Q: The target is a DRBM domain-containing protein from Salvia: MLSQECRNPSPNFSNPTSSTVSVNSNNQSDFVKGSAKAYLHLLCTAKHWKQPLFECCNEEGPPHIKLFTFKVSILSEVGFVILESYSHARSTKKAAAEDAAEGALWCLKHMTI

The starting binder is a nanobody: QVQLQESGGGLVQAGDSLRLSCAASGRTSGIDAMGWFRQAPGKEREFVAASGRTTYYADSVKGRFTISRNNAKNTVYLQMNSLKPEDTAVYYCVALAGLSPDSDVYYFPSLYWGQGTQVTVSS

Predicted complex (target, then binder):
């Protein structure tokens, strides 16, 4: 299977609108914010996929306001690339890595796998 | 929903062993994977180990840490051997629940966190 590239969409596009209660769940279901990397690690573990691979692929700007872009690669058990997601440029590597993971989750929610 | 309670943290010396436990309660029949993350002071939270359809370890702990599960008790364990000062962190239990592979509507599972347990490794 050829890999797919995904870009992190706007935050309001990633909200699910399925038959479940749309919000007002306890704070545990809202912990996905800022926890996308953890979610992705556990999802790959549950699906028997390899650990997600995070790479800083760009740094730009002056030293005091440097921006970082991360890529996350999702690989099958045997190493085929299922998808790749690039972050928006973010002010910290942590934020860029989380943003890349959020994009990967968005793609996984909207793609039949 | 799922609640997670860690135990087993403490202060130990380098080279010692420690075993963490995390008991899940609530709607536990839907748990698809459990694992551990840790956060050292001033650092970001990082993956340690997870157990589901496969078992996976961070490179920094391979060969020293062993994750195991008792599904009857809905409990995950982290056996930590040959501890080093860099293993000092708050260790968080995490569970992923609600994965449904048979639905035409793809519901994403929910991620649940424990409160954390402190592990301190002195020289």
């Amino acid at each position: 299977m050829l890999s797919q590239e995904c870009r992190n969409p706007s935050p309001n596009f990633s909200n699910p609108t399925s038959s479940t209660v749309s919000v007002n769940s306890n704070n545990q279901s809202d912990f996905v914010k800022g926890s996308a990397k953890a979610y992705l690690h556990l999802l790959c573990t549950a699906k028997h996929w390899k650990q997600p691979l995070f790479e800083c692929c760009n740094e730009e700007g002056p030293p005091h306001i440097k921006l970082f872009t991360f890529k996350v690669s999702i690989l099958s058990e045997v190493g085929f690339v299922i998808l790749e997601s690039y972050s928006h440029a973010r002010s910290t590597k942590k934020a860029a890595a989380e943003d890349a993971a959020e994009g990967a989750l968005w793609c996984l929610k909207h793609m039949t796998i | 929903q799922v609640q997670l309670q860690e135990s087993g943290g403490g202060l130990v010396q380098a080279g010692d062993s420690l075993r963490l436990s995390c008991a899940a309660s609530g709607r536990t029949s839907g748990i698809d994977a459990m694992g551990w993350f840790r956060q050292a002071p001033g650092k970001e939270r990082e993956f340690v180990a997870a157990s589901g359809r496969t078992t996976y370890y961070a490179d920094s702990v391979k060969g020293r840490f062993t994750i195991s599960r008792n599904n009857a008790k809905n409990t995950v364990y982290l056996q930590m051997n040959s501890l080093k000062p860099e293993d000092t962190a708050v260790y968080y239990c995490v569970a992923l629940a609600g994965l449904s592979p048979d639905s035409d509507v793809y519901y994403f599972p929910s991620l649940y966190w424990g409160q954390g347990t402190q592990v301190t490794v002195s020289s």

Where do they meet?

A: All structures and binding effects here are computed rather than measured. Numbering is sequential along each chain, not by an antibody scheme.

The site centres on a target helix bearing Ala38, Tyr39, His41, Leu42, Leu43, Thr45 and Ala46. The binder's CDR3 loop and framework cover its hydrophobic face, while CDR2 meets target Thr45 and the following loop at His48 and Gln51.

Q: Is the R53N/T54K variant predicted to outperform the starting design at binding?

A: Yes, it outperforms and becomes the incumbent, the best design so far, on which the next trial builds. In CDR2, Arg53 lay against target Ala46 and His48; the shorter Asn53 hydrogen-bonds to His48. Binder Lys54 trades threonine's His48 contact for a salt bridge with target Glu77. Either polar pairing could help, but their effects aren't separated.

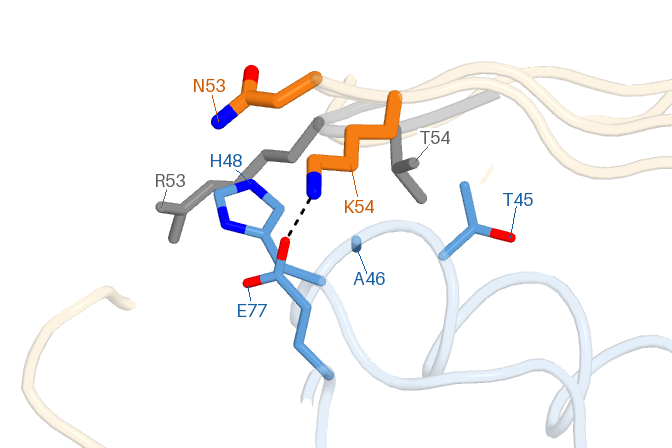
R53N/T54K near target Thr45, Ala46, His48 and Glu77, with old side chains gray, new ones orange and target residues blue. Each close-up shows one of several predicted models, with close polar atoms joined by dashes; the description keeps to bonds found in a majority of the models.

Q: Is predicted binding worse or better with K54I/L96I?

A: Worse, so the incumbent stays. Binder Ile54 rests on target His48 and cannot form the salt bridge. In CDR3, Ile96 meets target Tyr39, Leu42 and Leu43, as leucine did. The binder shifts: its Asn53 loses the hydrogen bond, while its Tyr56 gains one to the backbone of target Trp49. Neither substitution can be blamed alone.

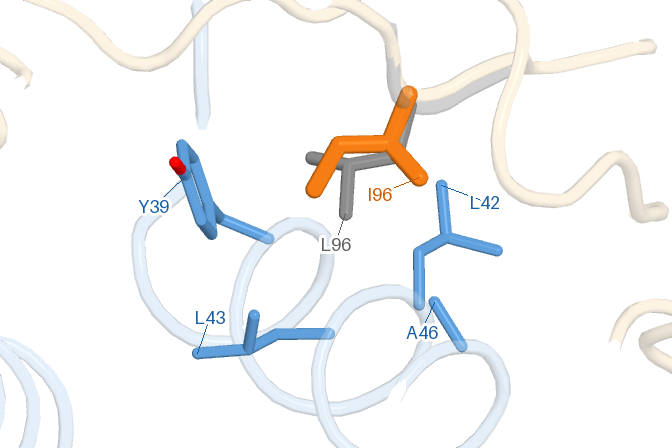
L96I beside target Tyr39, Leu42, Leu43 and Ala46.

Q: Is the L96I/F108I variant expected to be a stronger binder?

A: No, a far weaker one, and it is dropped. In the incumbent's CDR3, Leu96 covers the hydrophobic face and Phe108 lies against target Tyr39 and Lys109. The variant has no reliable placement, so its contacts are unknown. Isoleucine is also hydrophobic, but branches nearer the backbone and may fit poorly.

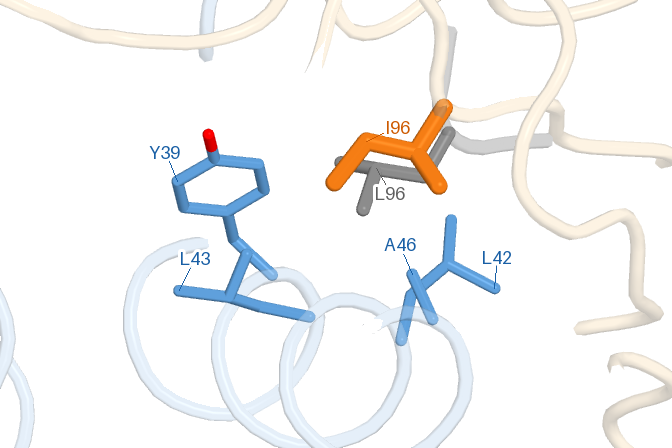
L96I with target Tyr39, Leu42, Leu43 and Ala46.

Q: Suppose Y56W/S103T goes in. What happens to modelled binding?

A: It decreases sharply, and the incumbent stays. Binder Tyr56 sits against target Thr45 and Gln51, whereas Ser103 in CDR3 makes no lasting contact. The variant's position is uncertain. Tryptophan might be too bulky there, though an effect of threonine on CDR3 is also possible.

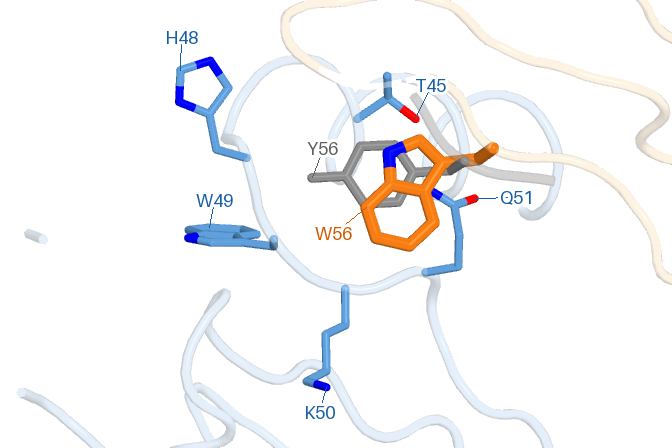
Y56W near target Thr45, His48, Trp49, Lys50 and Gln51.

Q: Does G35Q/S51A leave predicted binding intact?

A: No, it severely impairs it, and neither substitution is kept. Gly35 in CDR1 only grazes target Leu42, as Ser51 in CDR2 does target Thr45. No dependable complex emerges. A long side chain may not fit where glycine sat, but that is an inference from a paired change.

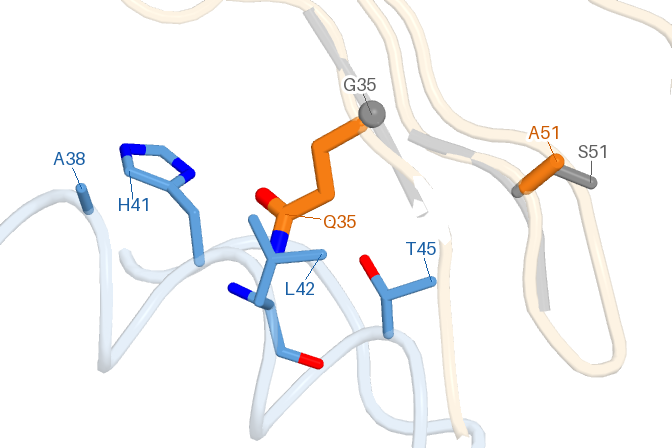
G35Q/S51A laid onto the earlier design's pose, with target Ala38, His41, Leu42 and Thr45.

Q: Up, down, or flat: computed binding after D32R/L111F?

A: Far down, so the incumbent holds. Asp32 in CDR1 brushes target Ala46, while Leu111 in CDR3 nestles against target Ala38, Tyr39 and Leu42. The variant cannot be placed with confidence. A rigid ring could crowd that patch, or the charge reversal could be responsible.

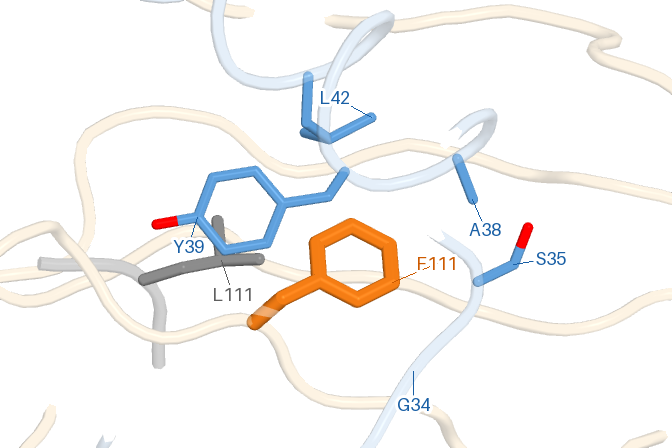
L111F near target Gly34, Ser35, Ala38, Tyr39 and Leu42.

Q: Is the P101D variant predicted to outperform the incumbent?

A: Yes, it outperforms and is carried forward. Neither proline nor aspartate at this CDR3 position touches the target consistently, so contacts don't explain the gain. Replacing proline frees the backbone, and aspartate adds negative charge; either might matter indirectly.

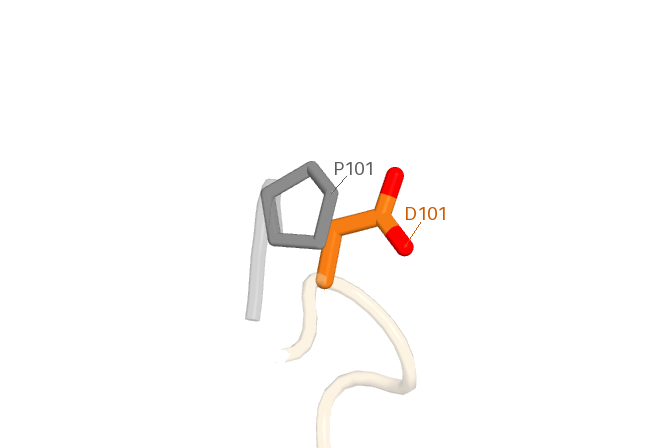
P101D, with no target residue close enough to draw.

Q: Is modelled binding worse or better with F108P?

A: Neither; it is about unchanged, and the incumbent keeps Phe108. That ring contacts target Tyr39, Leu43 and Lys109, whereas proline only skims Tyr39. Neighbouring binder Pro109 gains packing against the same tyrosine, perhaps compensating. The ring appears dispensable.

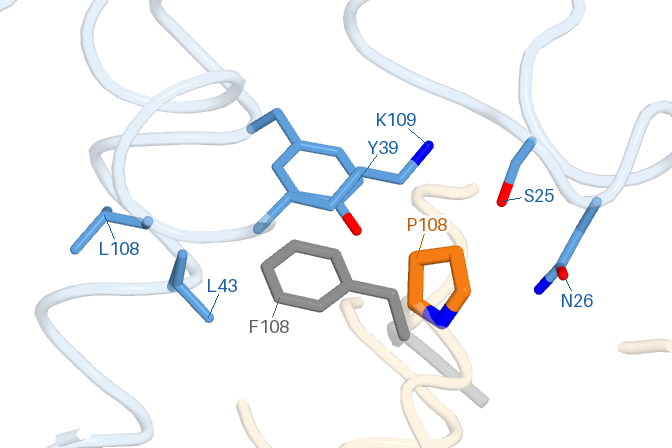
F108P with target residues including Tyr39, Leu43 and Lys109.

Q: Is the G35Y/Y56G variant a stronger binder in the predictions?

A: No, it is far weaker and is set aside. A large ring replaces binder Gly35 near target Leu42, while binder position 56 loses the ring that met target Thr45 and Gln51. Without a trustworthy structure for the variant, crowding and lost packing both remain plausible.

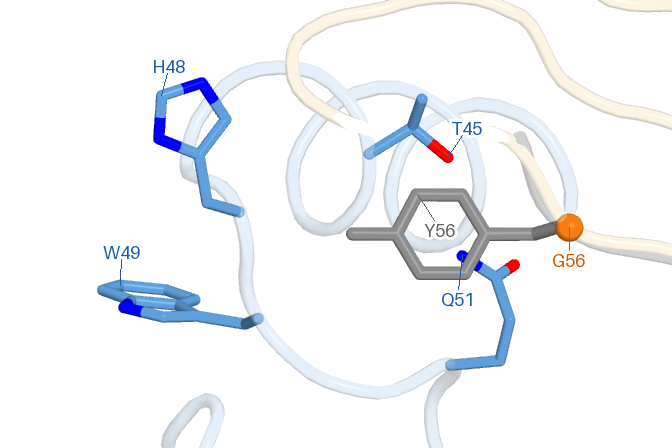
Y56G laid onto the earlier design's pose, with target Thr45, His48, Trp49 and Gln51.

Q: If G52A/Y107D is introduced, what happens to predicted binding?

A: It increases, and both substitutions are kept. In CDR2, Gly52 hardly reached target Thr45; alanine's methyl group now rests against it. Binder position 107 has no steady contact as tyrosine or aspartate, though binder Pro109 gains packing against target Tyr39. Filling a small gap may help, but so may the altered CDR3.

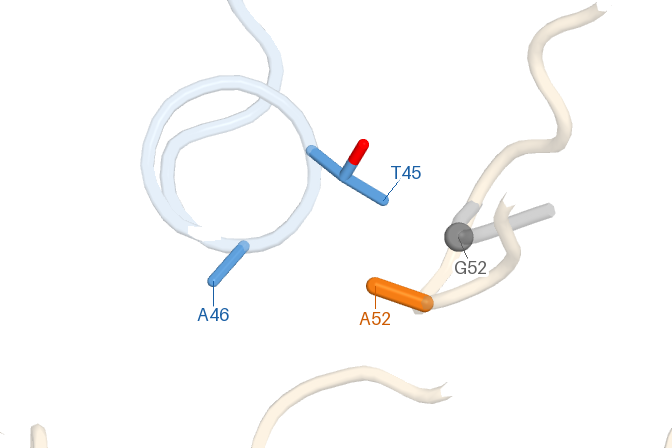
G52A beside target Thr45 and Ala46.

Q: Does V94F/F108A leave computed binding intact?

A: No, it impairs it greatly, so the incumbent stays. Binder Val94 sits against target Leu42, and binder Phe108 against target Tyr39, Leu43 and Lys109. The variant's contacts are unresolved. Since proline was tolerated at 108, excess bulk at 94 is a reasonable suspect, though unproven.

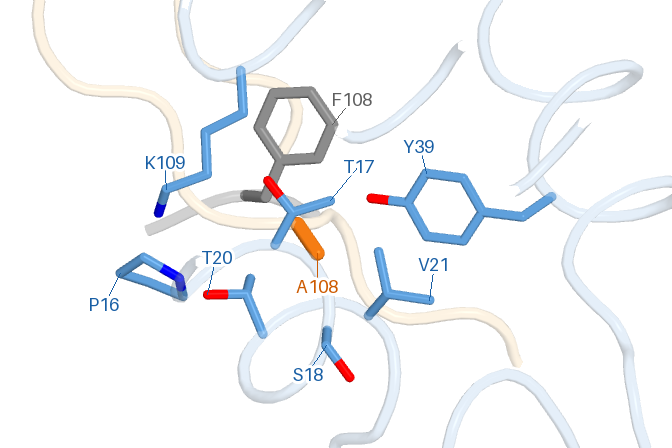
F108A laid onto the earlier design's pose, with target residues including Tyr39 and Lys109.

Q: Up, down, or flat: predicted binding after S51R/F108L/P109R?

A: Up, making this the incumbent. Binder Arg51 only brushes target Thr45, as serine did. Binder Leu108 keeps the contact with target Tyr39 but exchanges Leu43 and Lys109 for Ser35 and Ala36. Binder Arg109 has no steady contact, giving up proline's packing and backbone hydrogen bond with target Tyr39.

The binder also shifts, bringing its Leu99 onto target Leu43 and breaking its Asn53 hydrogen bond. Neither hydrogen bond seems essential, then. Rearranged hydrophobic packing may explain the gain, but no single substitution can be credited.

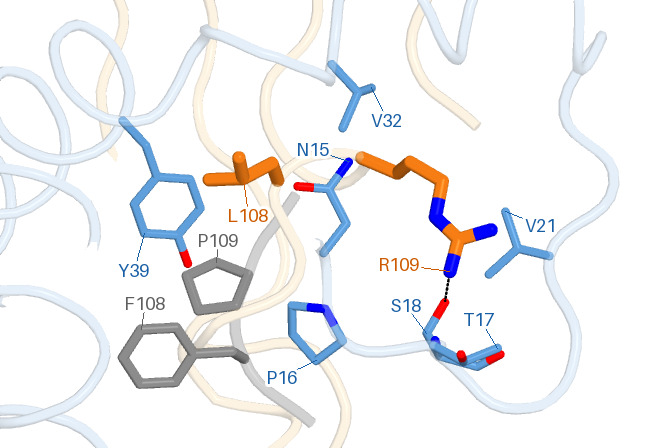
F108L/P109R, with the old binder laid onto the new pose and target residues including Val21, Val32 and Tyr39.

Q: Is the L96Y/R109S variant expected to outperform the incumbent?

A: No, it underperforms and is dropped. Binder Tyr96 retains leucine's contacts with target Tyr39, Leu42 and Leu43 and adds Ala46. Binder Ser109, like arginine, has no regular partner. Binder Leu99 moves from target Leu43 to Ala46, and binder Leu108 loses target Ala36. The larger residue at 96 may disturb nearby packing, though the lost charge at 109 could also count.

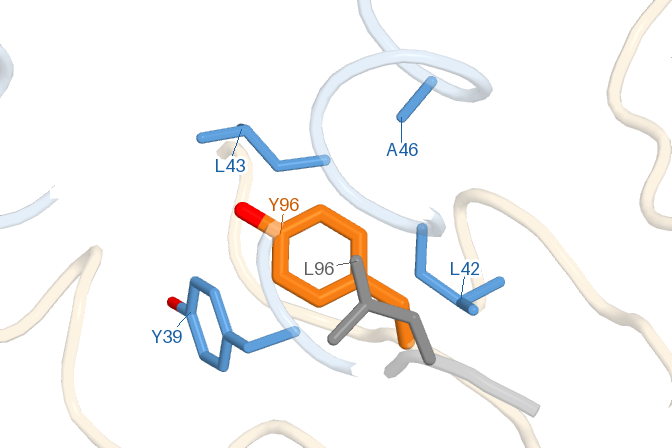
L96Y beside target Tyr39, Leu42, Leu43 and Ala46.

Q: Is computed binding worse or better with D107I?

A: Much worse, so binder Asp107 stays. It only grazes target Tyr39, and isoleucine just reaches target Val23. Yet the binder shifts, and its Leu99, Tyr106 and Leu108 lose target Leu43, Lys109 and Ala36, respectively. Binder Arg109 gains packing and a backbone hydrogen bond with target Tyr39, which doesn't make up the loss. Aspartate may support a favorable CDR3 arrangement through its charge or preference for water.

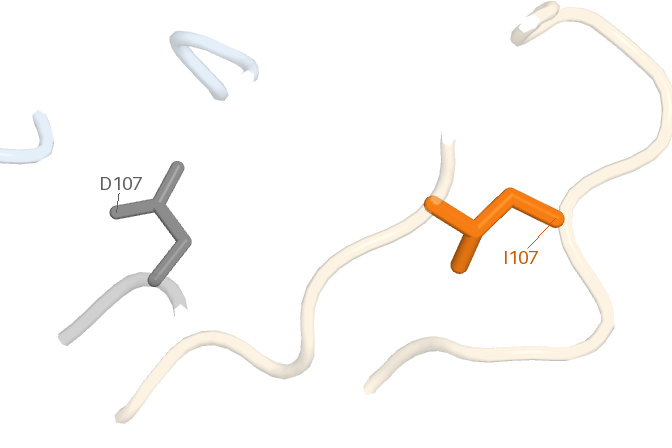
D107I, with the old binder laid onto the new pose and no target residue close enough to draw.

Q: Is the A50G/A52I/Y106F variant predicted to bind more strongly?

A: No, much more weakly, and the incumbent holds. Binder Ala50 and Ala52 both sit against target Thr45; glycine and isoleucine make only glancing contact. Binder Tyr106 meets target Lys109, while phenylalanine also reaches the target's Tyr39, Leu43 and Leu108. A poorer fit around Thr45 may outweigh that broader contact, although the substitutions aren't tested separately.

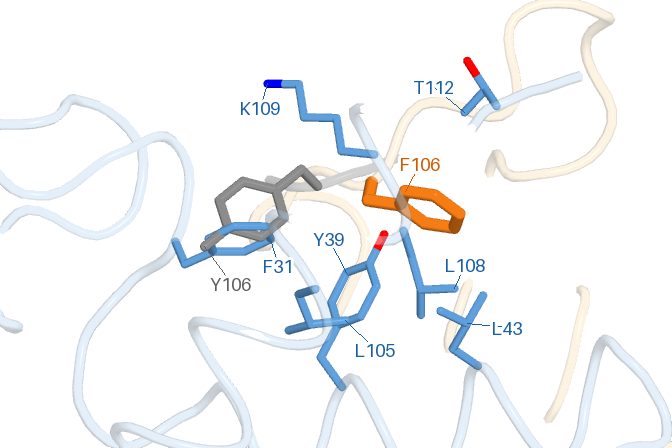
Y106F among target residues including Tyr39, Leu43, Leu108 and Lys109.

Q: What happens to modelled binding if K54Y is introduced?

A: It stays about the same, and the incumbent keeps Lys54. Tyrosine gives up the salt bridge with target Glu77 and lies against target His48. Binder Tyr56 gains a hydrogen bond to that histidine, and framework Tyr92 and Trp113 gain contact with target Phe31. These may compensate, so the salt bridge looks replaceable.

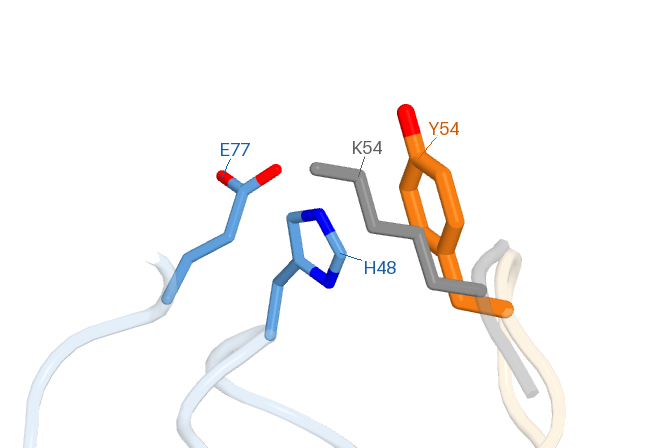
K54Y near target His48 and Glu77.

Q: Which design is best overall?

A: The one carrying S51R/G52A/R53N/T54K/P101D/Y107D/F108L/P109R: QVQLQESGGGLVQAGDSLRLSCAASGRTSGIDAMGWFRQAPGKEREFVAARANKTYYADSVKGRFTISRNNAKNTVYLQMNSLKPEDTAVYYCVALAGLSDDSDVYDLRSLYWGQGTQVTVSS

It is predicted to bind far better than the start, with a confidently modelled interface.

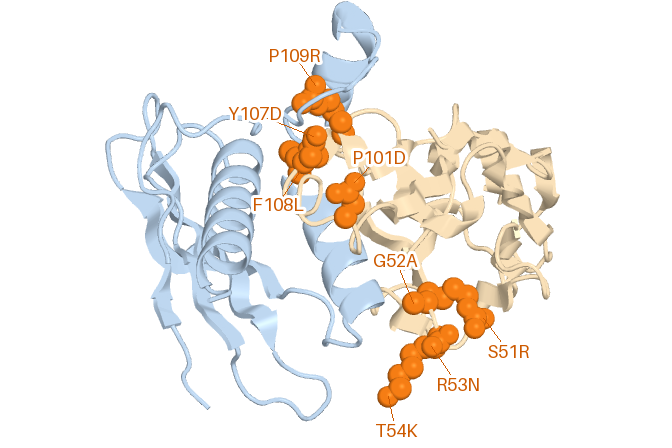
The final complex, with the target pale blue, the binder pale orange and side chains that differ from the start as orange spheres.

Q: What does this target want from a binder?

A: The predictions favor a close hydrophobic fit over target Ala38, Tyr39, Leu42 and Leu43. Binder Val94 and leucines 96, 99, 108 and 111 supply aliphatic side chains, while the unvaried framework aromatics Phe37, Phe47 and Trp113 flank them along the helix.

Around target Thr45, they favor small alanines at binder positions 50 and 52, alongside Tyr56. At the edge, binder Asn53 meets target His48, and position 54 takes either lysine facing target Glu77 or tyrosine against His48. They also favor aspartate at binder positions 101 and 107, despite little direct contact.

The clearest thing to avoid is isoleucine at binder position 107. More tentatively, because these came with other substitutions, the predictions disfavor added bulk at binder positions 35, 52, 94 and 111, glycine at 50, and the tested replacements of Tyr56 and Leu96. Fit across the helix appears to matter more than any one added contact.